Q: The target is the DNA-binding protein NEQ150 from Nanoarchaeum equitans: MDLEEIRKKKLEELKKEEAKRKLLEQLESNVMQYLTSEAKQRLYNIKMAHPEKYELALQILYRVIQQTPTIIDDTTLKKLLAKLFQKREPKIRFIRK

The starting design is a 65-residue minibinder: SSEEVKRVMEKMKELVEKSGDVEEGIDEATETASDFAEEIGDEKVFEPLMFFIFKLILRAERNAQ

The predicted pose of the binder on its target:
């Protein structure tokens, strides 16, 4: 592979990365219009800590919002995310004596 | 398959409709979806089931007002 072919492949990779980034920004913009300020902050925290979980949450939220537009507050968002990322762990009980 | 996903969704709907506690019904439906995805070994089937769960949760939140 000569230098021009390497340069063309690099350019194509950059274009694909930019297209993915723009698509994610469009999904973000649409979803954020339906979130309260506290809910937005929660998603941003997930984005910074777990970008793969953030992308999954955005995709599902986008589909739900498009079918049934509604404002999602932080309490509701917490419930949705808990179900989406739930692990099977024993339930913790508070025992009072 | 698509038919198995539909059957699981109907089971999930039934669990929520027959429950006297909507939150408990949603928990049972979520567990059913997770069990199915694990049994098949394909996380891709989890996304449509979670889309359905999100719709159930949003409907329950609206009705709680």
């Amino acid at each position: 592979m000569d230098l021009e072919e390497i340069r063309k492949k690099k350019l194509e990779e950059l274009k694909k990365e930019e297209a993915k980034r723009k698509l994610l920004e469009q999904l973000e913009s649409n979803v954020m219009q339906y979130l309260t300020s506290e809910a937005k902050q929660r998603l941003y925290n997930i984005k910074m800590a777990h970008p793969e979980k953030y992308e999954l949450a955005l995709q599902i939220l986008y589909r739900v919002i498009q079918q049934t537009p509604t404002i999602i507050d932080d309490t509701t968002l917490k419930k949705l995310l808990a179900k989406l990322f739930q692990k099977r762990e024993p339930k913790i009980r508070f025992i009072r004596k | 398959s698509s038919e198995e996903v539909k059957r699981v969704m109907e089971k999930m709907k039934e669990l929520v409709e027959k429950s006297g506690d909507v939150e408990e019904g949603i928990d049972e439906a979520t567990e059913t979806a997770s069990d199915f995805a694990e049994e098949i070994g394909d996380e891709k089937v989890f996304e449509p089931l979670m889309f359905f769960i999100f719709k159930l949760i949003l409907r329950a939140e609206r009705n709680a007002q």

Where do they meet?

A: Binder helix 3 lays M50, F51, F54, I57 and L58 against a helical surface that includes target I60, L61, V64, L80 and L84. Around it, binder E23, D27, D35, E47 and E61 form salt bridges with target R63, K79, K83 and R88. All structures and outcomes here are a model's predictions, plausible but unverified by measurement.

Q: What does E38->D do in binder helix 2?

A: The predicted effect is neutral. Glutamate grazes target R88, while the shorter aspartate makes a backbone hydrogen bond with target R93, to no evident benefit. The start remains the working design.

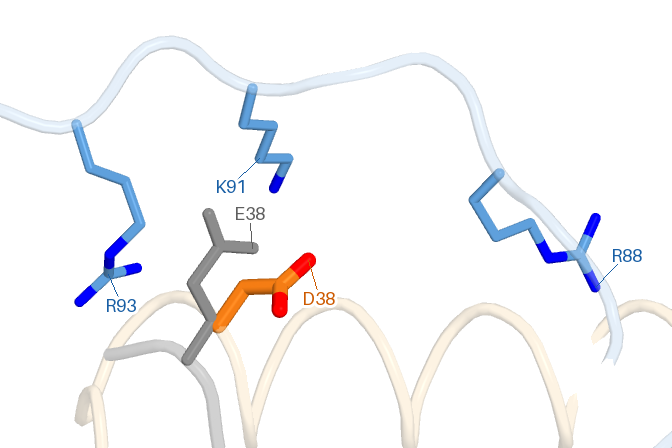
E38->D, with the old side chain gray, the new one orange, and target R88, K91 and R93 blue. These views use one predicted model apiece and draw its polar contacts as dashes; the discussion ignores those that don't recur across predictions.

Q: And F54->I, in helix 3?

A: It is predicted to weaken binding. Phenylalanine spans target I60, L61, V64, L80 and L84, whereas isoleucine reaches only V64 and L80. Being hydrophobic is apparently insufficient without the size to cover this patch.

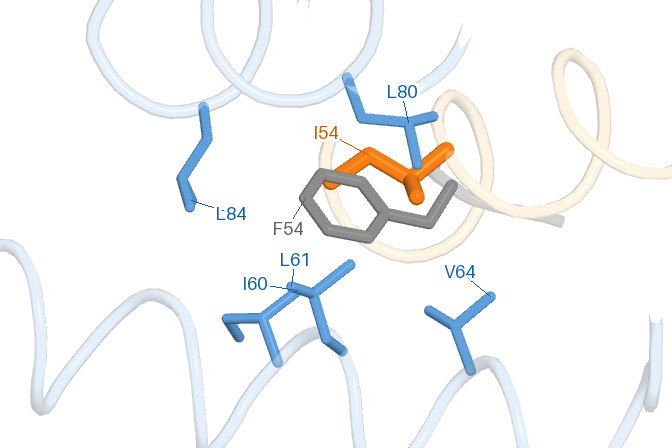
F54->I beside target I60, L61, V64, L80 and L84.

Q: What about L58->R, one turn along?

A: This is computed to be strongly unfavorable. Leucine rests against target V64, but with arginine the binder has no reliable placement. A long, charged side chain may be hard to accommodate beside that nonpolar residue.

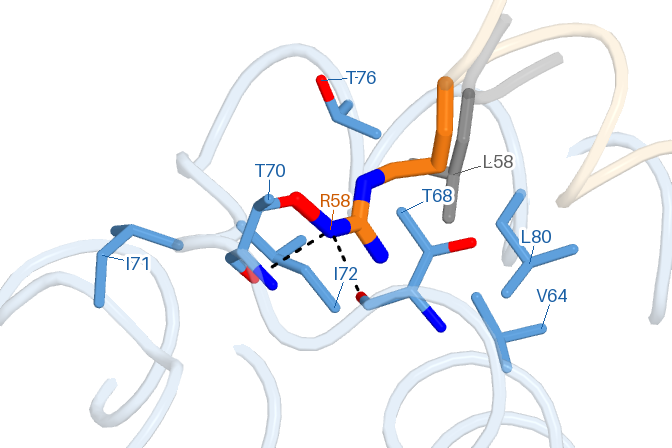
L58->R near target V64, T68, T70 and T76.

Q: How does T30->W/M50->I/F51->W/K55->W fare?

A: The predicted effect is strongly negative. The original residues contact target R63, V64, Q67, K83 and L84, while the variant cannot be positioned with confidence. Three tryptophans may crowd the interface, but no single change can be blamed.

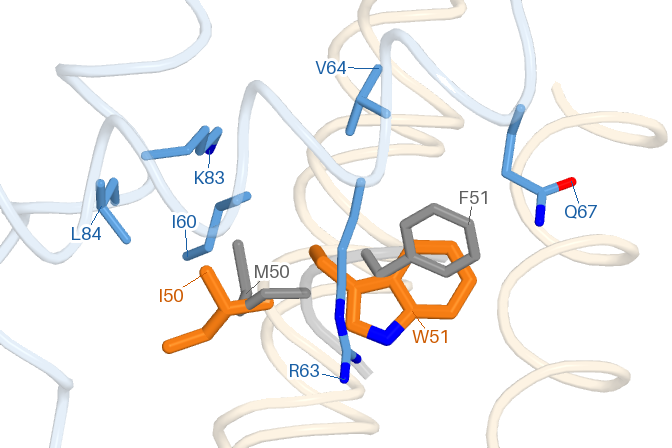
F51->W and M50->I with target R63, V64, Q67, K83 and L84.

Q: What happens with I53->V?

A: Predicted binding is about the same. Valine keeps isoleucine's contact with target K83, and binder I26 now touches that lysine too, so one carbon seems dispensable here. The change is not kept.

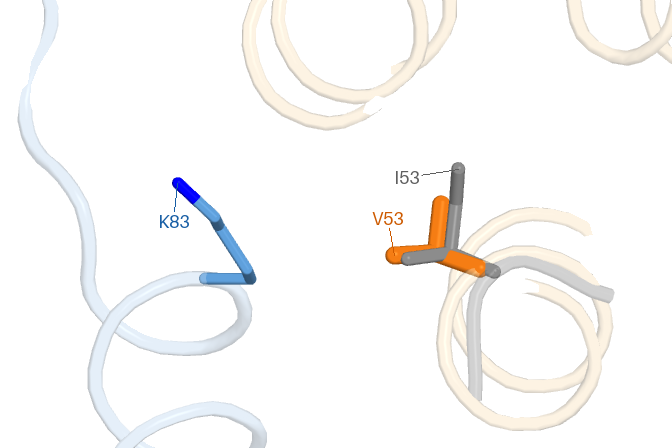
I53->V next to target K83.

Q: And L58->N?

A: The change is computed to be unfavorable. Asparagine only brushes target V64, T68, T70 and T76, where leucine sat firmly against V64. Together with the arginine variant, this suggests the position prefers a nonpolar side chain.

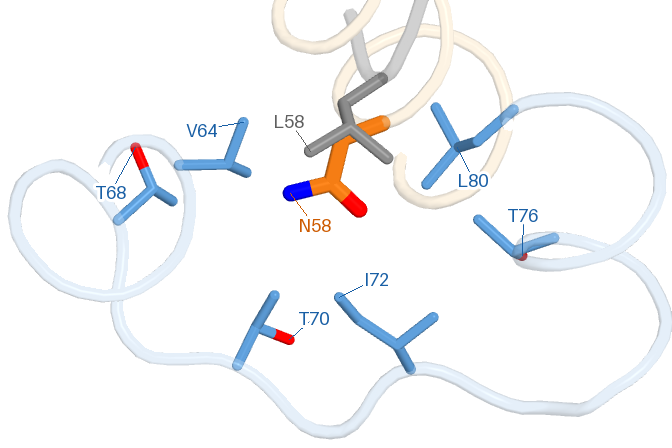
L58->N among target V64, T68, T70 and T76.

Q: What does K55->L do?

A: It is predicted to strengthen binding slightly, and it enters the working design. Lysine's hydrogen bond to target Q67 gives way to leucine packing against target V64 and Q67, plausibly extending the hydrophobic face of helix 3.

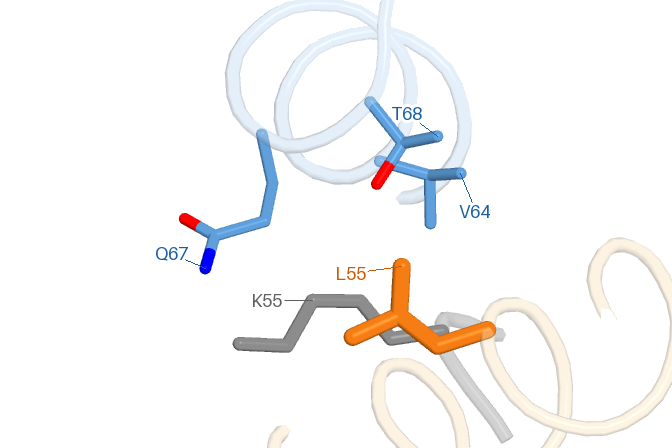
K55->L with target V64, Q67 and T68.

Q: How about F54->W?

A: The computed effect is neutral, so phenylalanine stays. Tryptophan covers the same patch, adds target A57 and L81, and hydrogen bonds to the backbone of target L80. There seems to be room for a larger ring, though more contacts bring no clear gain.

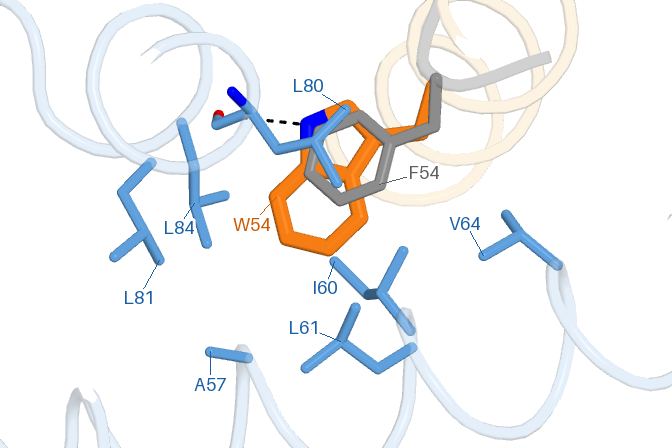
F54->W amid target A57, I60, L61, V64, L80, L81 and L84.

Q: And F51->K?

A: Predicted binding hardly moves, and the change is left out. Like phenylalanine, lysine lies against target R63 and V64, and it hydrogen bonds to target Q67 where the ring packed. Its carbon chain probably substitutes for the ring while its tip finds a polar partner.

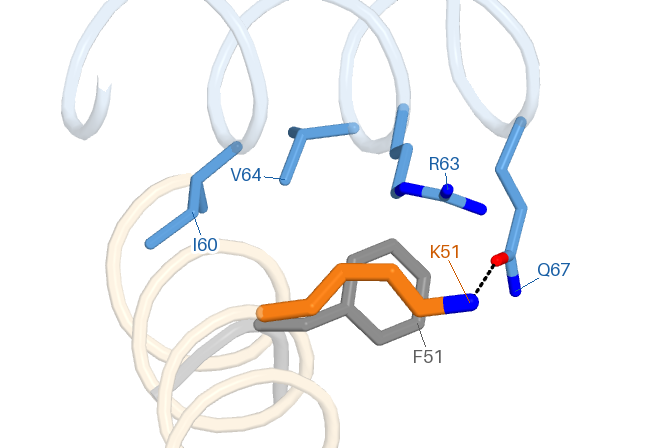
F51->K beside target R63, V64 and Q67.

Q: What comes of P48->H?

A: The predicted effect is strongly positive, and H48 joins L55 in the working design. Proline has no lasting target contact, whereas histidine hydrogen bonds to target R63. Removing proline, which lacks a backbone amide hydrogen, may also steady helix 3. This variant cannot separate the two explanations.

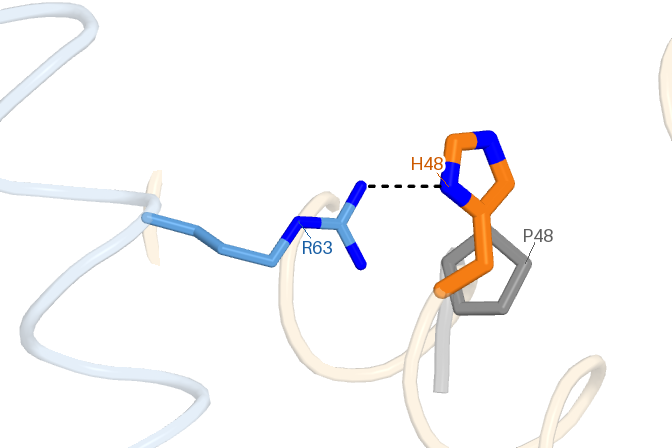
P48->H next to target R63.

Q: And its neighbor, E47->I?

A: This is computed to be neutral and is not kept. In the working design glutamate leans on target L56, as does isoleucine. The bond from binder H48 to target R63 disappears without a net cost, hinting that it is not histidine's whole contribution.

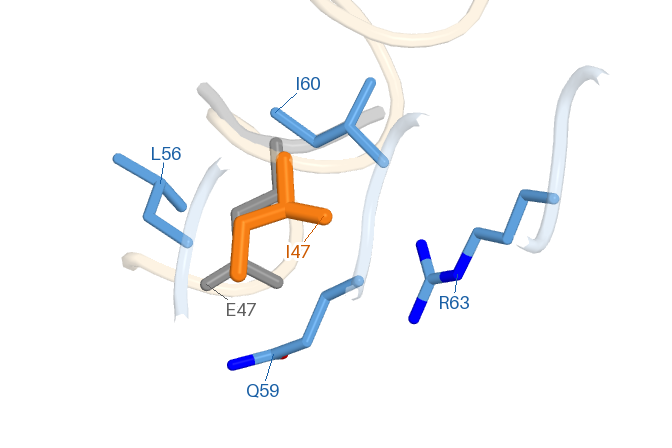
E47->I with target L56, Q59, I60 and R63.

Q: What about E31->D, in helix 2?

A: Binding is predicted to stay about level. Aspartate forms a salt bridge with target R88, which glutamate only skims, while binder L55 loses contact with target Q67. The working design is unchanged.

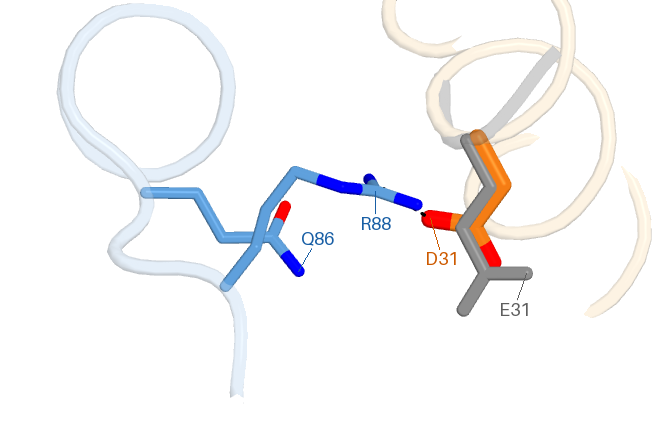
E31->D near target Q86 and R88.

Q: How does E47->L compare?

A: Its predicted effect is negative. Leucine touches target L56 just as glutamate and isoleucine do, so the contacts do not explain this. Nor does losing the charge alone, since isoleucine is tolerated.

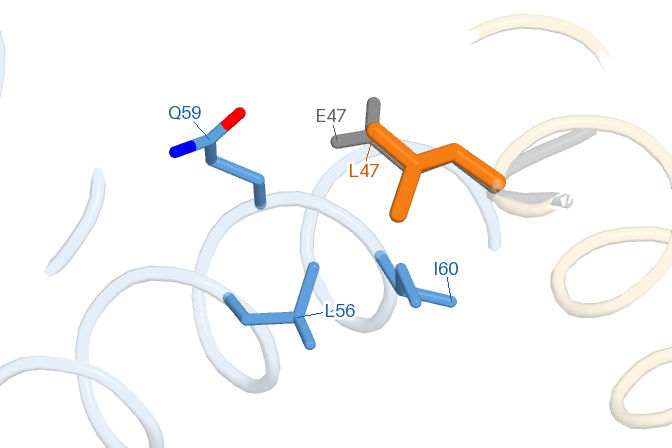
E47->L beside target L56, Q59 and I60.

Q: What does F54->A do?

A: It is predicted to weaken binding greatly. Alanine retains target L80 but loses target I60, L61, V64 and L84. The decline from aromatic rings through isoleucine to alanine suggests that filling this hydrophobic patch anchors the interface.

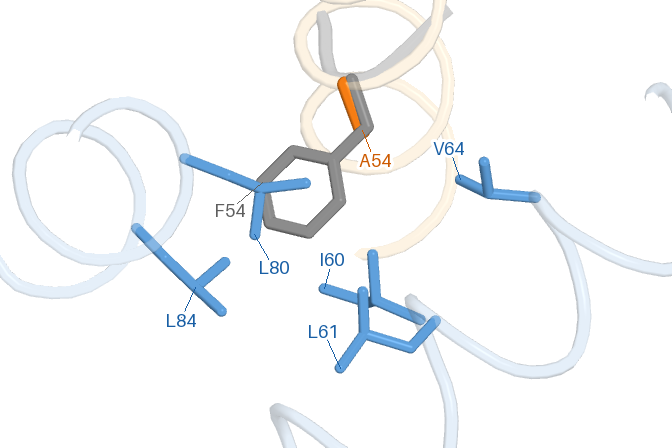
F54->A with target I60, L61, V64, L80 and L84.

Q: And T30->D/D35->W/F51->Q/E61->D?

A: The combination is computed to be unfavorable. Binder D30 stays against target K83 and adds polar links to target Q86 and R88. Binder Q51 hydrogen bonds to target Q67, and binder D61 keeps the salt bridge to target K79. However, binder W35 gives up a salt bridge to target K91, binder H48 loses target R63, and binder M50 loses target K83. The losses may outweigh the gains, but the responsible change is unknown.

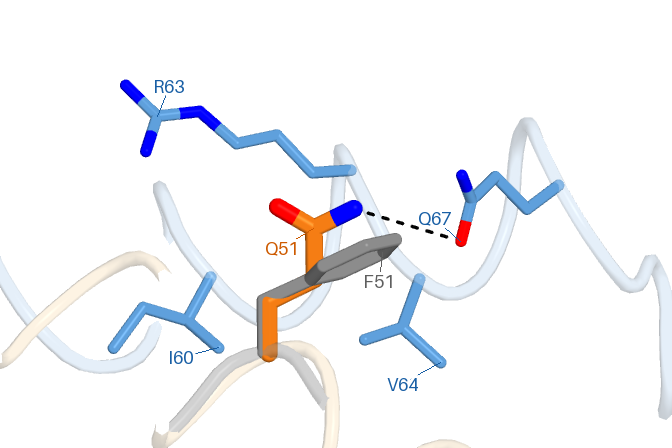
F51->Q near target I60, R63, V64 and Q67.

Q: What about I26->L/E31->D/S34->H/F36->Y?

A: The predicted effect is slightly positive, and all four helix 2 changes enter the working design. Where serine touched target R88, binder H34 also reaches target Q86 and hydrogen bonds to the backbone of target K83. Binder D31 hydrogen bonds to target Q86, binder L26 eases away from target K83, and position 36 stays out of steady contact. Histidine's reach may help, but only E31->D has a variant of its own, and that is neutral.

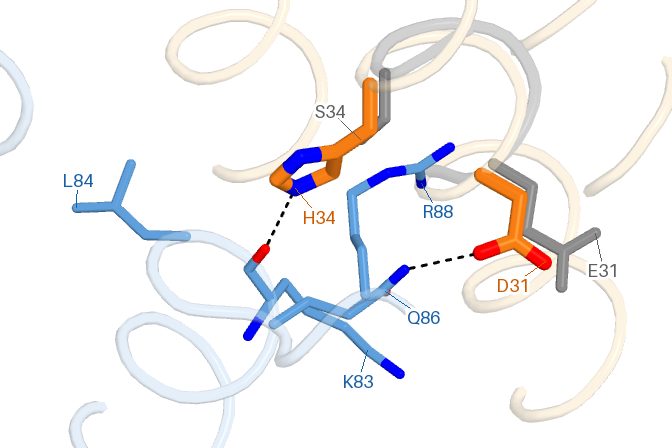
S34->H and E31->D with target K83, L84, Q86 and R88.

Q: Which design comes out best overall?

A: The one carrying I26->L/E31->D/S34->H/F36->Y/P48->H/K55->L: SSEEVKRVMEKMKELVEKSGDVEEGLDEATDTAHDYAEEIGDEKVFEHLMFFIFLLILRAERNAQ

It is predicted to bind much more strongly than the start, with a confidently modelled interface.

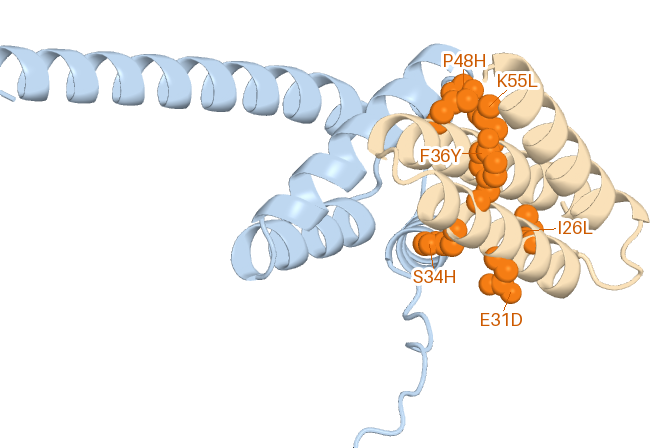
The whole final complex, with the target pale blue, the binder pale orange, and side chains that differ from the start as orange spheres.

Q: What does this target want from a binder?

A: The predictions favor a large aromatic at binder position 54, covering target I60, L61, V64, L80 and L84. Around it they favor leucine at 58 and, slightly, at 55, with binder M50 and I57 completing the nonpolar face. Histidine in place of proline at 48, facing target R63, gives the largest gain. Position 51 tolerates lysine, and 53 tolerates valine.

At the rim, the favored design pairs binder E23 and E61 with target K79, binder D27 with target K83, and binder D35 and E38 with target R88. Binder D31 and H34 meet target Q86, although added polar contacts do not reliably help.

The predictions argue against shrinking position 54, placing arginine or asparagine at 58, using leucine at 47, or introducing several bulky interface residues at once.